Engineer: What is the target?

Analyst: It is a lytic transglycosylase domain-containing protein from Solirubrobacterales, possibly just one domain of it. The structures and outcomes here are all computed, and none has been checked by experiment.

Engineer: The target sequence is: MVAVGVLVIVSWPTVHHDIQRIVLPLTHADIIRQQAQEKQLDPGLIAAVIDAESKFNDQDTSSAGALGLMQLEPDTARFIARRSGATNFHIADLSTPQVNIAYGAWYLHYLLQRYGGNEALALAAYNGGEANVDRWLVTASQSGRDFTVAQIPFPETRAYVGKVLGLRASYRAAYASELGI

The starting design, a 67-residue minibinder, is: MSKEFLKEYNIDTKKIKEFYGPRYKEILKKAEEILDQVVEVQKNPNDKDAQKKLQKLREELQELKKQ

The predicted pose of the binder on its target:
């Protein structure tokens, strides 16, 4: 038995798990679990979107005015409020983690419903806009082709989709207990 | 806080400091203790005290992260 080789092989899954729990941020796991359950989402997907959008900085504001943990644009948040029946929504509420995650999770659920459960398309719309994704799908349909992630014309959106899906896998592996997986 | 630990696991201390703020050194010190203890548990897999120490270190890290 090669003790050194055996120790390295056996140690990698455990060491990787502990390393990932150090380098991947996670806050508000209770809110993420609650919202994932309410919106029938993978809590790892919500965590991955928060990481990609704000790295869990709840006061992050982009130059374009996107707000908070899930980087919701004011017009998107107003759309969510109207569709969800909110009567007292204020843009300033998006700085609150509970409100921000609730609205972002609602929007993820909405996009998943819109694109037939296709996570890559929903994420492309989250980053690049529904109008753009819809246009790309029409173009692909007219050419008799299925639309794939590789065909996303916006390099930033294409990279975003890959990044979030990779992060989801990492969050599910590193934080299964905290996320209720 | 061992420089070998940071290099071996490609840990970016700038990102850790950004996320954990002033406590990042405590986080990294606890992380090193955990990784050392993982090696100890693997050398002695039937040692219940070593396993219990590892679990305690992991719990301490989670507590530090909440502060």

What is the site like?

Analyst: It runs through the target's loops and helices from Leu7 to Thr27, mixing hydrophobic and polar side chains, and also includes Asp51 and Lys55. The starting binder has no reliable predicted placement, so its contacts are unknown.

Engineer: Then we begin with Leu61→Tyr, in the binder's fourth helix. Does it bind more tightly or more loosely than the start?

Analyst: More loosely, by prediction. Tyrosine adds a ring and a hydroxyl, but the placement stays uncertain, so no contact explains the loss. The start remains the incumbent, our best design so far.

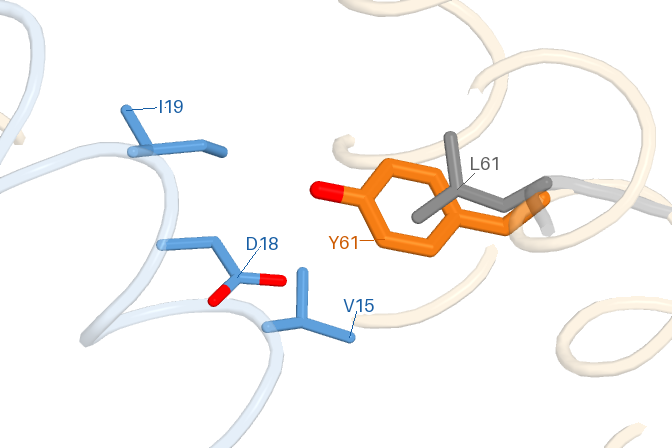
Leu61→Tyr near target Val15, Asp18 and Ile19, with the old side chain gray, the new one orange and the target's residues blue. Throughout, dashed lines are the polar contacts of just the one model drawn; the text goes by what most predictions agree on, which may be fewer bonds.

Engineer: Tyr9→His/Ile11→Met/Ala31→Glu/Arg58→Leu changes the first helix, a loop, and the third and fourth helices, all without known partners. Does the grip weaken or strengthen?

Analyst: The predicted grip weakens. There is still no trustworthy pose, and the blame can't be assigned to any one edit.

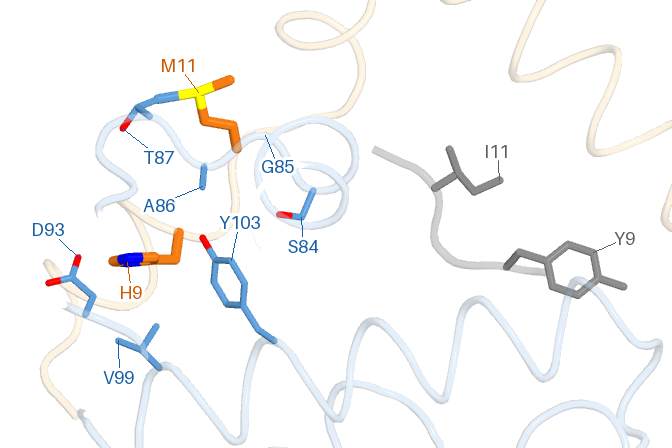
Tyr9→His/Ile11→Met, shown with target residues including Ser84, Thr87, Asp93 and Tyr103.

Engineer: Is Arg58→Thr, alone in the fourth helix, likely to strengthen binding?

Analyst: No, it is predicted to weaken it. Threonine gives up arginine's reach and charge and suits a helix less well. Any of those could matter.

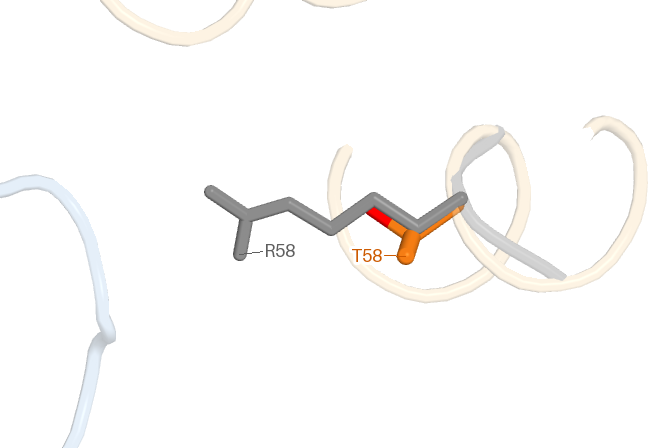
Arg58→Thr, with no target residue close enough to be drawn.

Engineer: Tell me whether Arg58→Ile, at the same position, affects binding.

Analyst: It seems to: modelled binding weakens. The pose stays unresolved, but a branched hydrocarbon appears to be no substitute for arginine either.

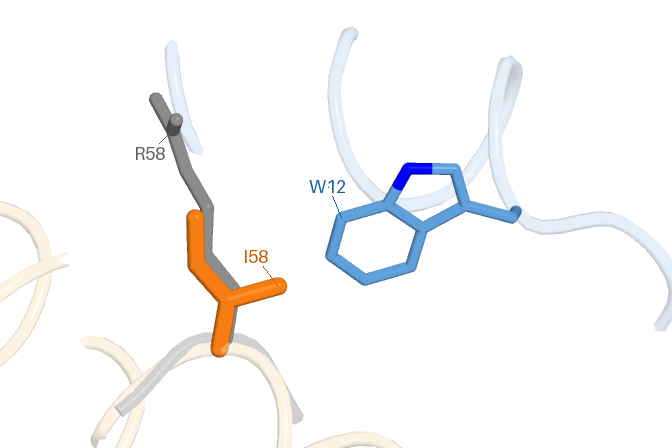
Arg58→Ile, shown with target Trp12.

Engineer: Lys43→Met is in the third helix, where the lysine has no established contact. Tighter or looser?

Analyst: Neither; it is predicted to bind about as well. Methionine keeps a long, flexible chain without the charge, which hints that the charge does little. The incumbent stays.

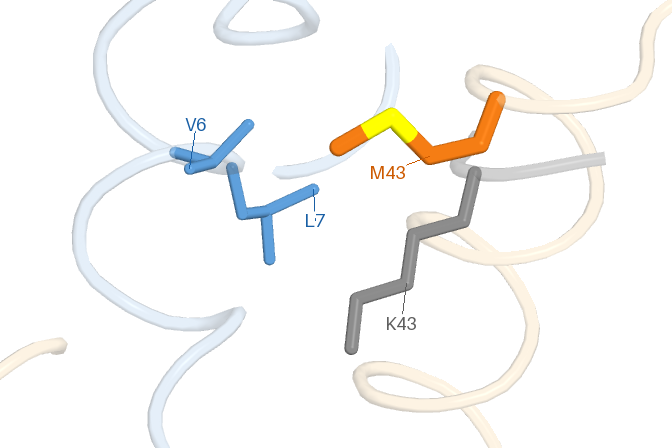
Lys43→Met, shown with target Val6 and Leu7.

Engineer: Tyr20→Phe/Leu35→Gln/Val38→Ala/Gln42→Asp alters the second and third helices, again with no contacts to go on. What happens to the grip?

Analyst: It weakens in the prediction. The set removes a hydroxyl, reduces hydrophobic surface and adds an acid, and those effects can't be separated.

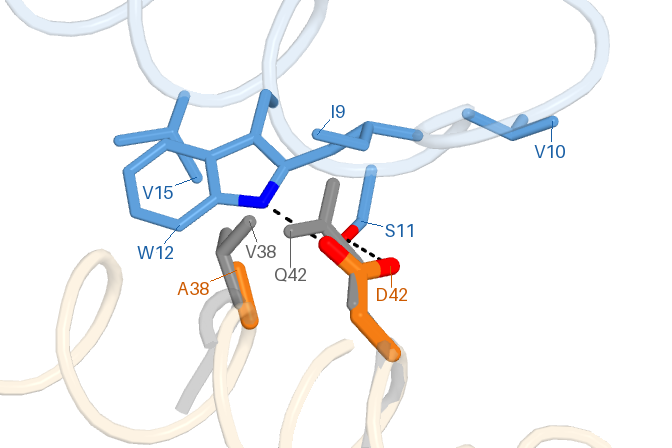
Val38→Ala/Gln42→Asp, shown with target Ile9, Val10, Ser11, Trp12 and Val15.

Engineer: Tyr9→Arg/Ile34→Lys/Leu61→Glu/Gln62→Glu puts charges into the first, third and fourth helices, where the old partners are unknown. Is stronger binding likely?

Analyst: No, weaker binding is expected. Replacing hydrophobic side chains with charged ones could cost packing within the binder or against the target, but no dependable pose settles it.

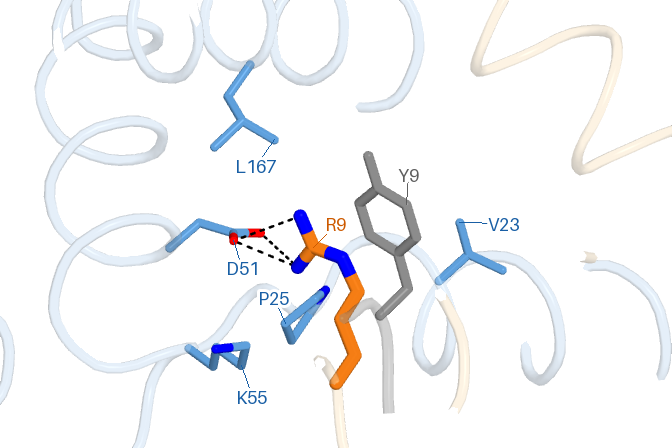
Tyr9→Arg, shown with target Val23, Pro25, Asp51, Lys55 and Leu167.

Engineer: Does Lys43→Asp, reversing the charge on the third helix, affect binding?

Analyst: It doesn't appear to, in the prediction. Positive, neutral and negative side chains all fare alike here, at least in this poorly placed binder, which remains the incumbent.

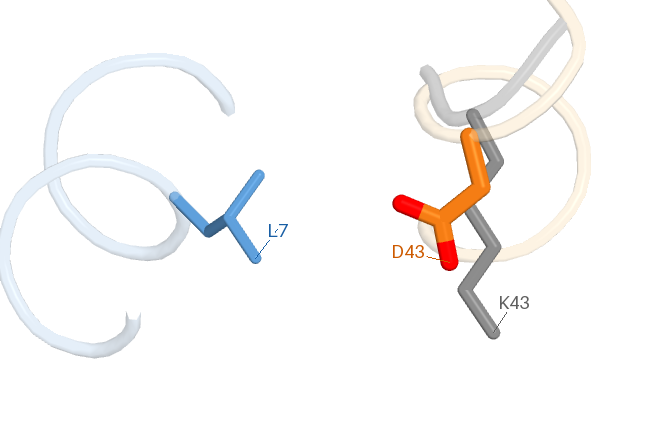
Lys43→Asp, shown with target Leu7.

Engineer: Phe19→Val shrinks a second-helix residue whose contacts are unknown. Does it bind more tightly or more loosely?

Analyst: Neither; predicted binding is about the same, and the edit isn't kept. With the placement still in doubt, that says little about what the ring could do in a settled interface.

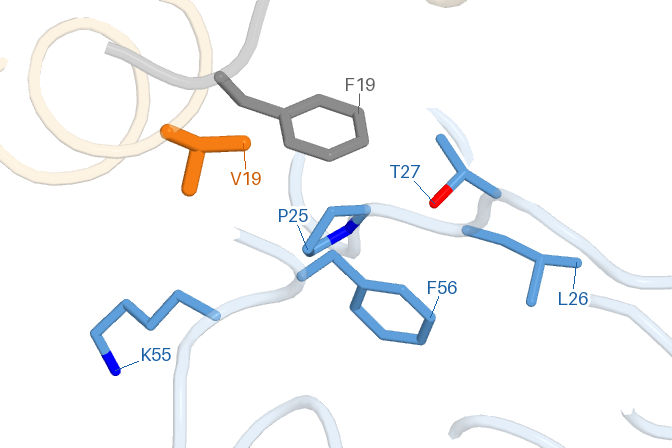
Phe19→Val, shown with target Pro25, Leu26, Thr27, Lys55 and Phe56.

Engineer: Back in the fourth helix, does Arg58→Phe weaken or strengthen the grip?

Analyst: It weakens the computed grip. Phenylalanine supplies bulk, so size alone probably isn't what arginine offers.

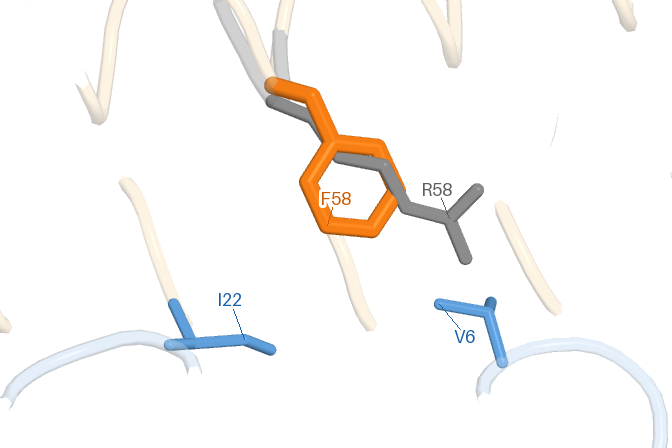
Arg58→Phe, shown with target Val6 and Ile22.

Engineer: Ile11→Val/Tyr20→Lys/Arg58→Lys/Lys65→Met spans the loop and the second and fourth helices, with no partners established. Is it likely to help?

Analyst: No, it is predicted to weaken binding. Position 58 stays positive, but the accompanying edits prevent a verdict on lysine there.

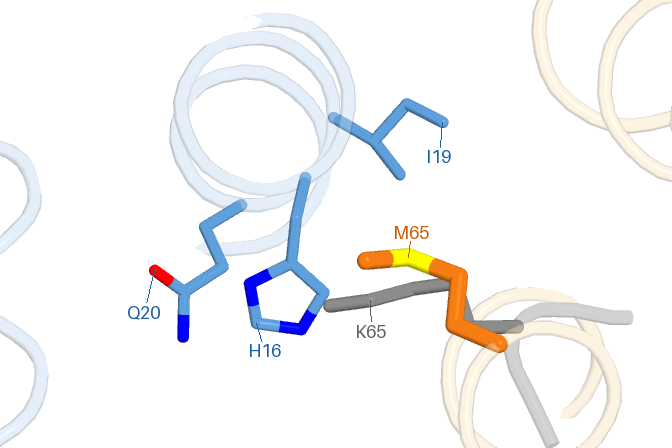
Lys65→Met, shown with target His16, Ile19 and Gln20.

Engineer: Tell me whether the loop edit Ile11→Val affects binding by itself.

Analyst: It doesn't appear to; the prediction is about level, so the incumbent stays. Valine is just a carbon smaller, and the previous round's loss probably involves the other edits.

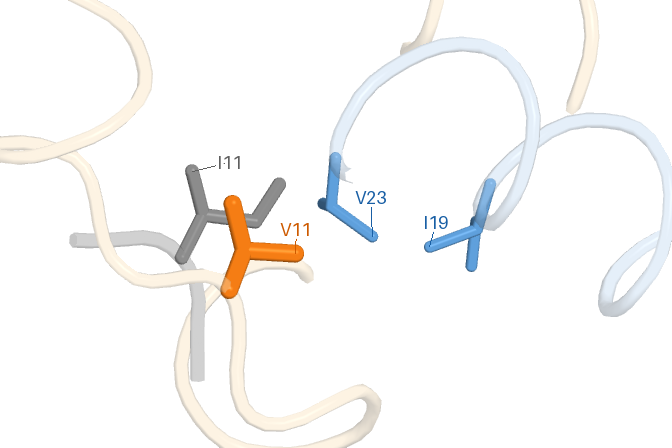
Ile11→Val, shown with target Ile19 and Val23.

Engineer: With Arg58→His in the fourth helix, is binding tighter or looser?

Analyst: Looser, as modelled. Histidine is polar, but shorter and mostly uncharged. Every lone replacement has lost ground, which suggests a need for a long, positive side chain, though these uncertain poses reveal no partner for it.

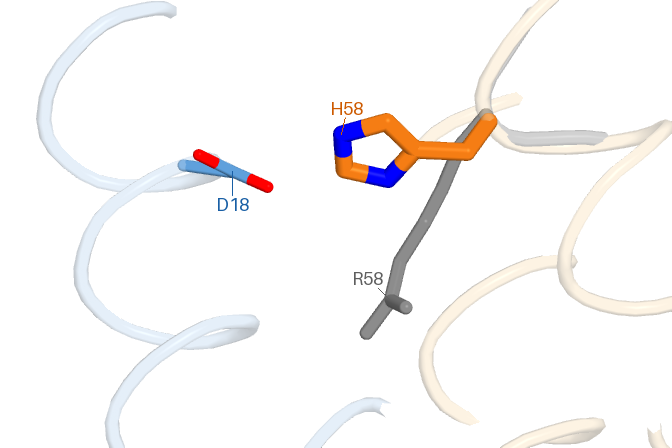
Arg58→His, shown with target Asp18.

Engineer: Ile34→Tyr is in the third helix, where the isoleucine has no known contacts. Does the grip weaken or strengthen?

Analyst: The predicted grip strengthens greatly, and the binder now has a credible pose. Tyr34 rests against the target's Val15, Asp18 and Ile19 and hydrogen bonds to Asp18. Tyrosine probably suits this patch because its ring can cover hydrophobic side chains while its hydroxyl meets the acid between them. This is the new incumbent.

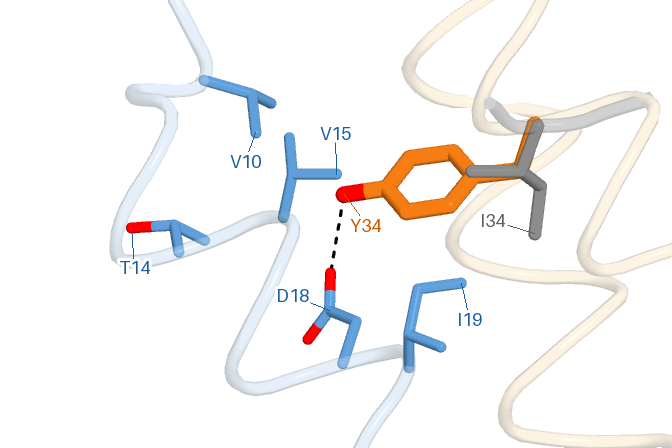
Ile34→Tyr, shown with target Val10, Thr14, Val15, Asp18 and Ile19.

Engineer: A turn away on that helix, Ala31 only grazes the target's Ile19. Is Ala31→Phe likely to strengthen binding?

Analyst: No, it is predicted to weaken it. Phe31 does press against the target's Ile19 and Ile22, but the pose shifts. The binder's Tyr9 gains packing with target Trp12, while Tyr34 loses target Val15 and the binder's Val38 loses Trp12. The ring seems to earn its own contacts at its neighbours' expense, so Ala31 stays.

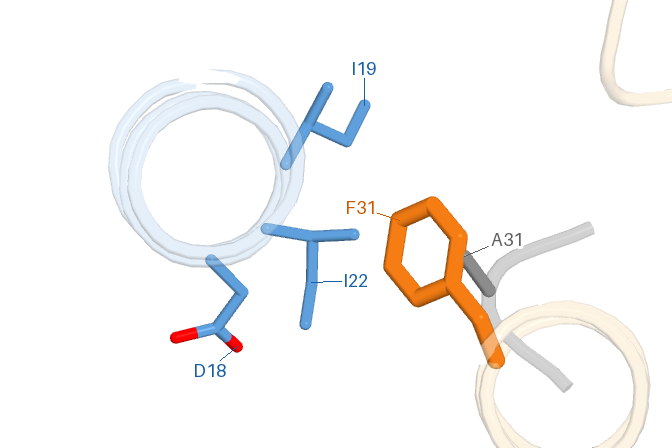
Ala31→Phe, shown with target Asp18, Ile19 and Ile22.

Engineer: The binder's Glu18, in the second helix, just brushes the target's Lys55. Does Glu18→Asn affect binding?

Analyst: It seems to: predicted binding improves, and the edit joins Tyr34 in the incumbent. Asn18 makes only glancing contact with target Lys55 and Asn57. The contacts don't explain the gain, especially as a negative charge near a lysine is removed.

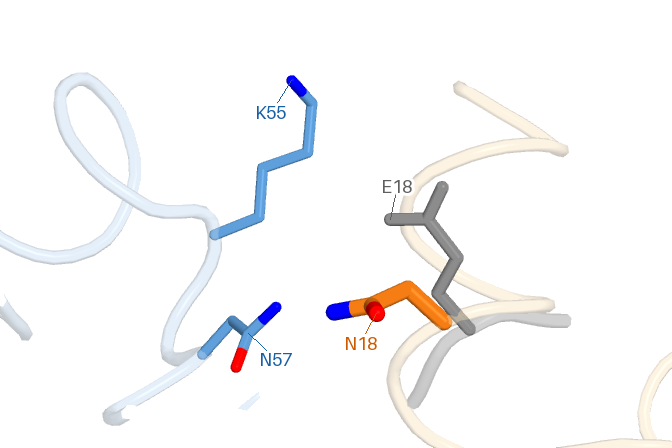
Glu18→Asn, shown with target Lys55 and Asn57.

Engineer: Tyr34 lies against target Val15, Asp18 and Ile19, with its hydrogen bond to Asp18. Does Tyr34→Ile bind more tightly or more loosely than the incumbent?

Analyst: Far more loosely, by prediction. Ile34 keeps only Val15. The binder's Leu35 picks up target Ile19 and its Arg58 picks up Val10, but its Val38 loses Val10 and its Gln42 loses a hydrogen bond to Trp12. Even relieving a like-charge encounter between binder Lys65 and target Arg21 doesn't compensate. Isoleucine lacks both the reach and the hydroxyl, supporting the idea that tyrosine anchors the interface. Tyr34 stays.

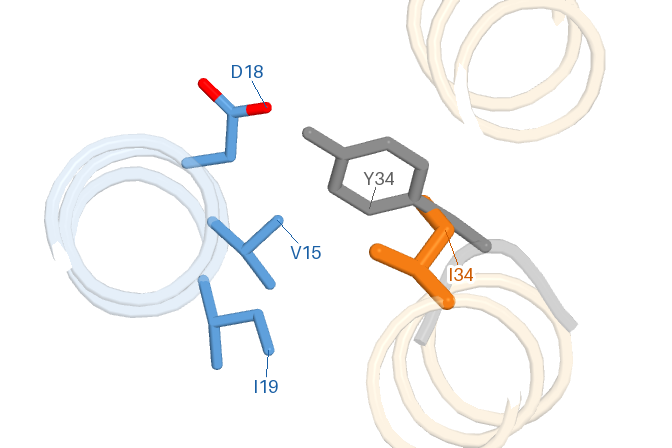
Tyr34→Ile, shown with target Val15, Asp18 and Ile19.

Engineer: Consider Lys14→Glu/Val38→Gly/Glu63→Lys/Lys66→Ser. Val38, in the third helix, nestles against target Val10, Trp12 and Val15. Lys14 in the second helix and Glu63 and Lys66 in the fourth have no lasting target contact. What happens to the grip?

Analyst: It strengthens in the prediction, and the whole set is kept. Gly38 only skims Trp12 and Val15, and the other new residues still make no consistent contact. The binder's Asp12 gains a salt bridge to target Lys55, Leu35 gains packing on Ile19, and Leu54 on Val15. Meanwhile Tyr34 loses Ile19, and Gln42 loses its hydrogen bond to Trp12. Removing the valine may let the helices settle differently, but the charge changes could also contribute, so no single edit gets the credit.

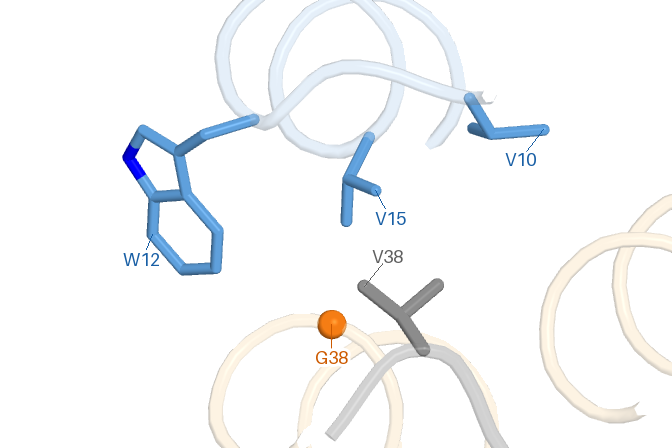
Val38→Gly, shown with target Val10, Trp12 and Val15.

Engineer: Which design is best overall?

Analyst: That last one, carrying Lys14→Glu/Glu18→Asn/Ile34→Tyr/Val38→Gly/Glu63→Lys/Lys66→Ser. It is predicted to bind far better than the start, with a confidently modelled interface.

Its sequence is: MSKEFLKEYNIDTEKIKNFYGPRYKEILKKAEEYLDQGVEVQKNPNDKDAQKKLQKLREELQKLKSQ

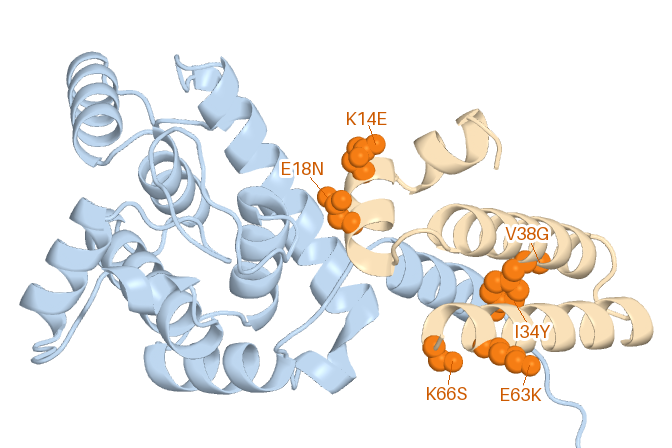
The whole final complex, with the target pale blue, the binder pale orange and the side chains that differ from the start as orange spheres.

Engineer: So what does this target want from a binder?

Analyst: Above all, the predictions favor tyrosine at binder position 34, covering target Val10 and Val15 and hydrogen bonding to Asp18. They also favor arginine at 58, which in the final model lies along Val10 and forms a salt bridge with that same Asp18, a plausible reason its replacements fared poorly.

Around these, the model favors hydrophobic cover, though these contacts are mostly untested individually. The binder's Leu35 and Val39 meet target Trp12, Phe5 and Tyr9 meet Ile19, and Leu54 meets Val10 and Val15. Binder Tyr20, Ile27 and Leu61 surround target Ile22, while Ile11 and Ile16 touch Val23. Polar partners complete the interface: binder Asp12 pairs with target Lys55 and Lys15 with Asp51, while Tyr9 hydrogen bonds to His16, Tyr20 to the backbone of Ile22, and Gln51 to the backbone of Val10.

The predictions also favor asparagine over glutamate at binder position 18, and accept glycine at 38 alongside its companion edits. They argue against isoleucine at 34, a bulky ring at 31, tyrosine at 61, and threonine, isoleucine, phenylalanine or histidine at 58, although positions 58 and 61 were varied only before the binder had a settled pose.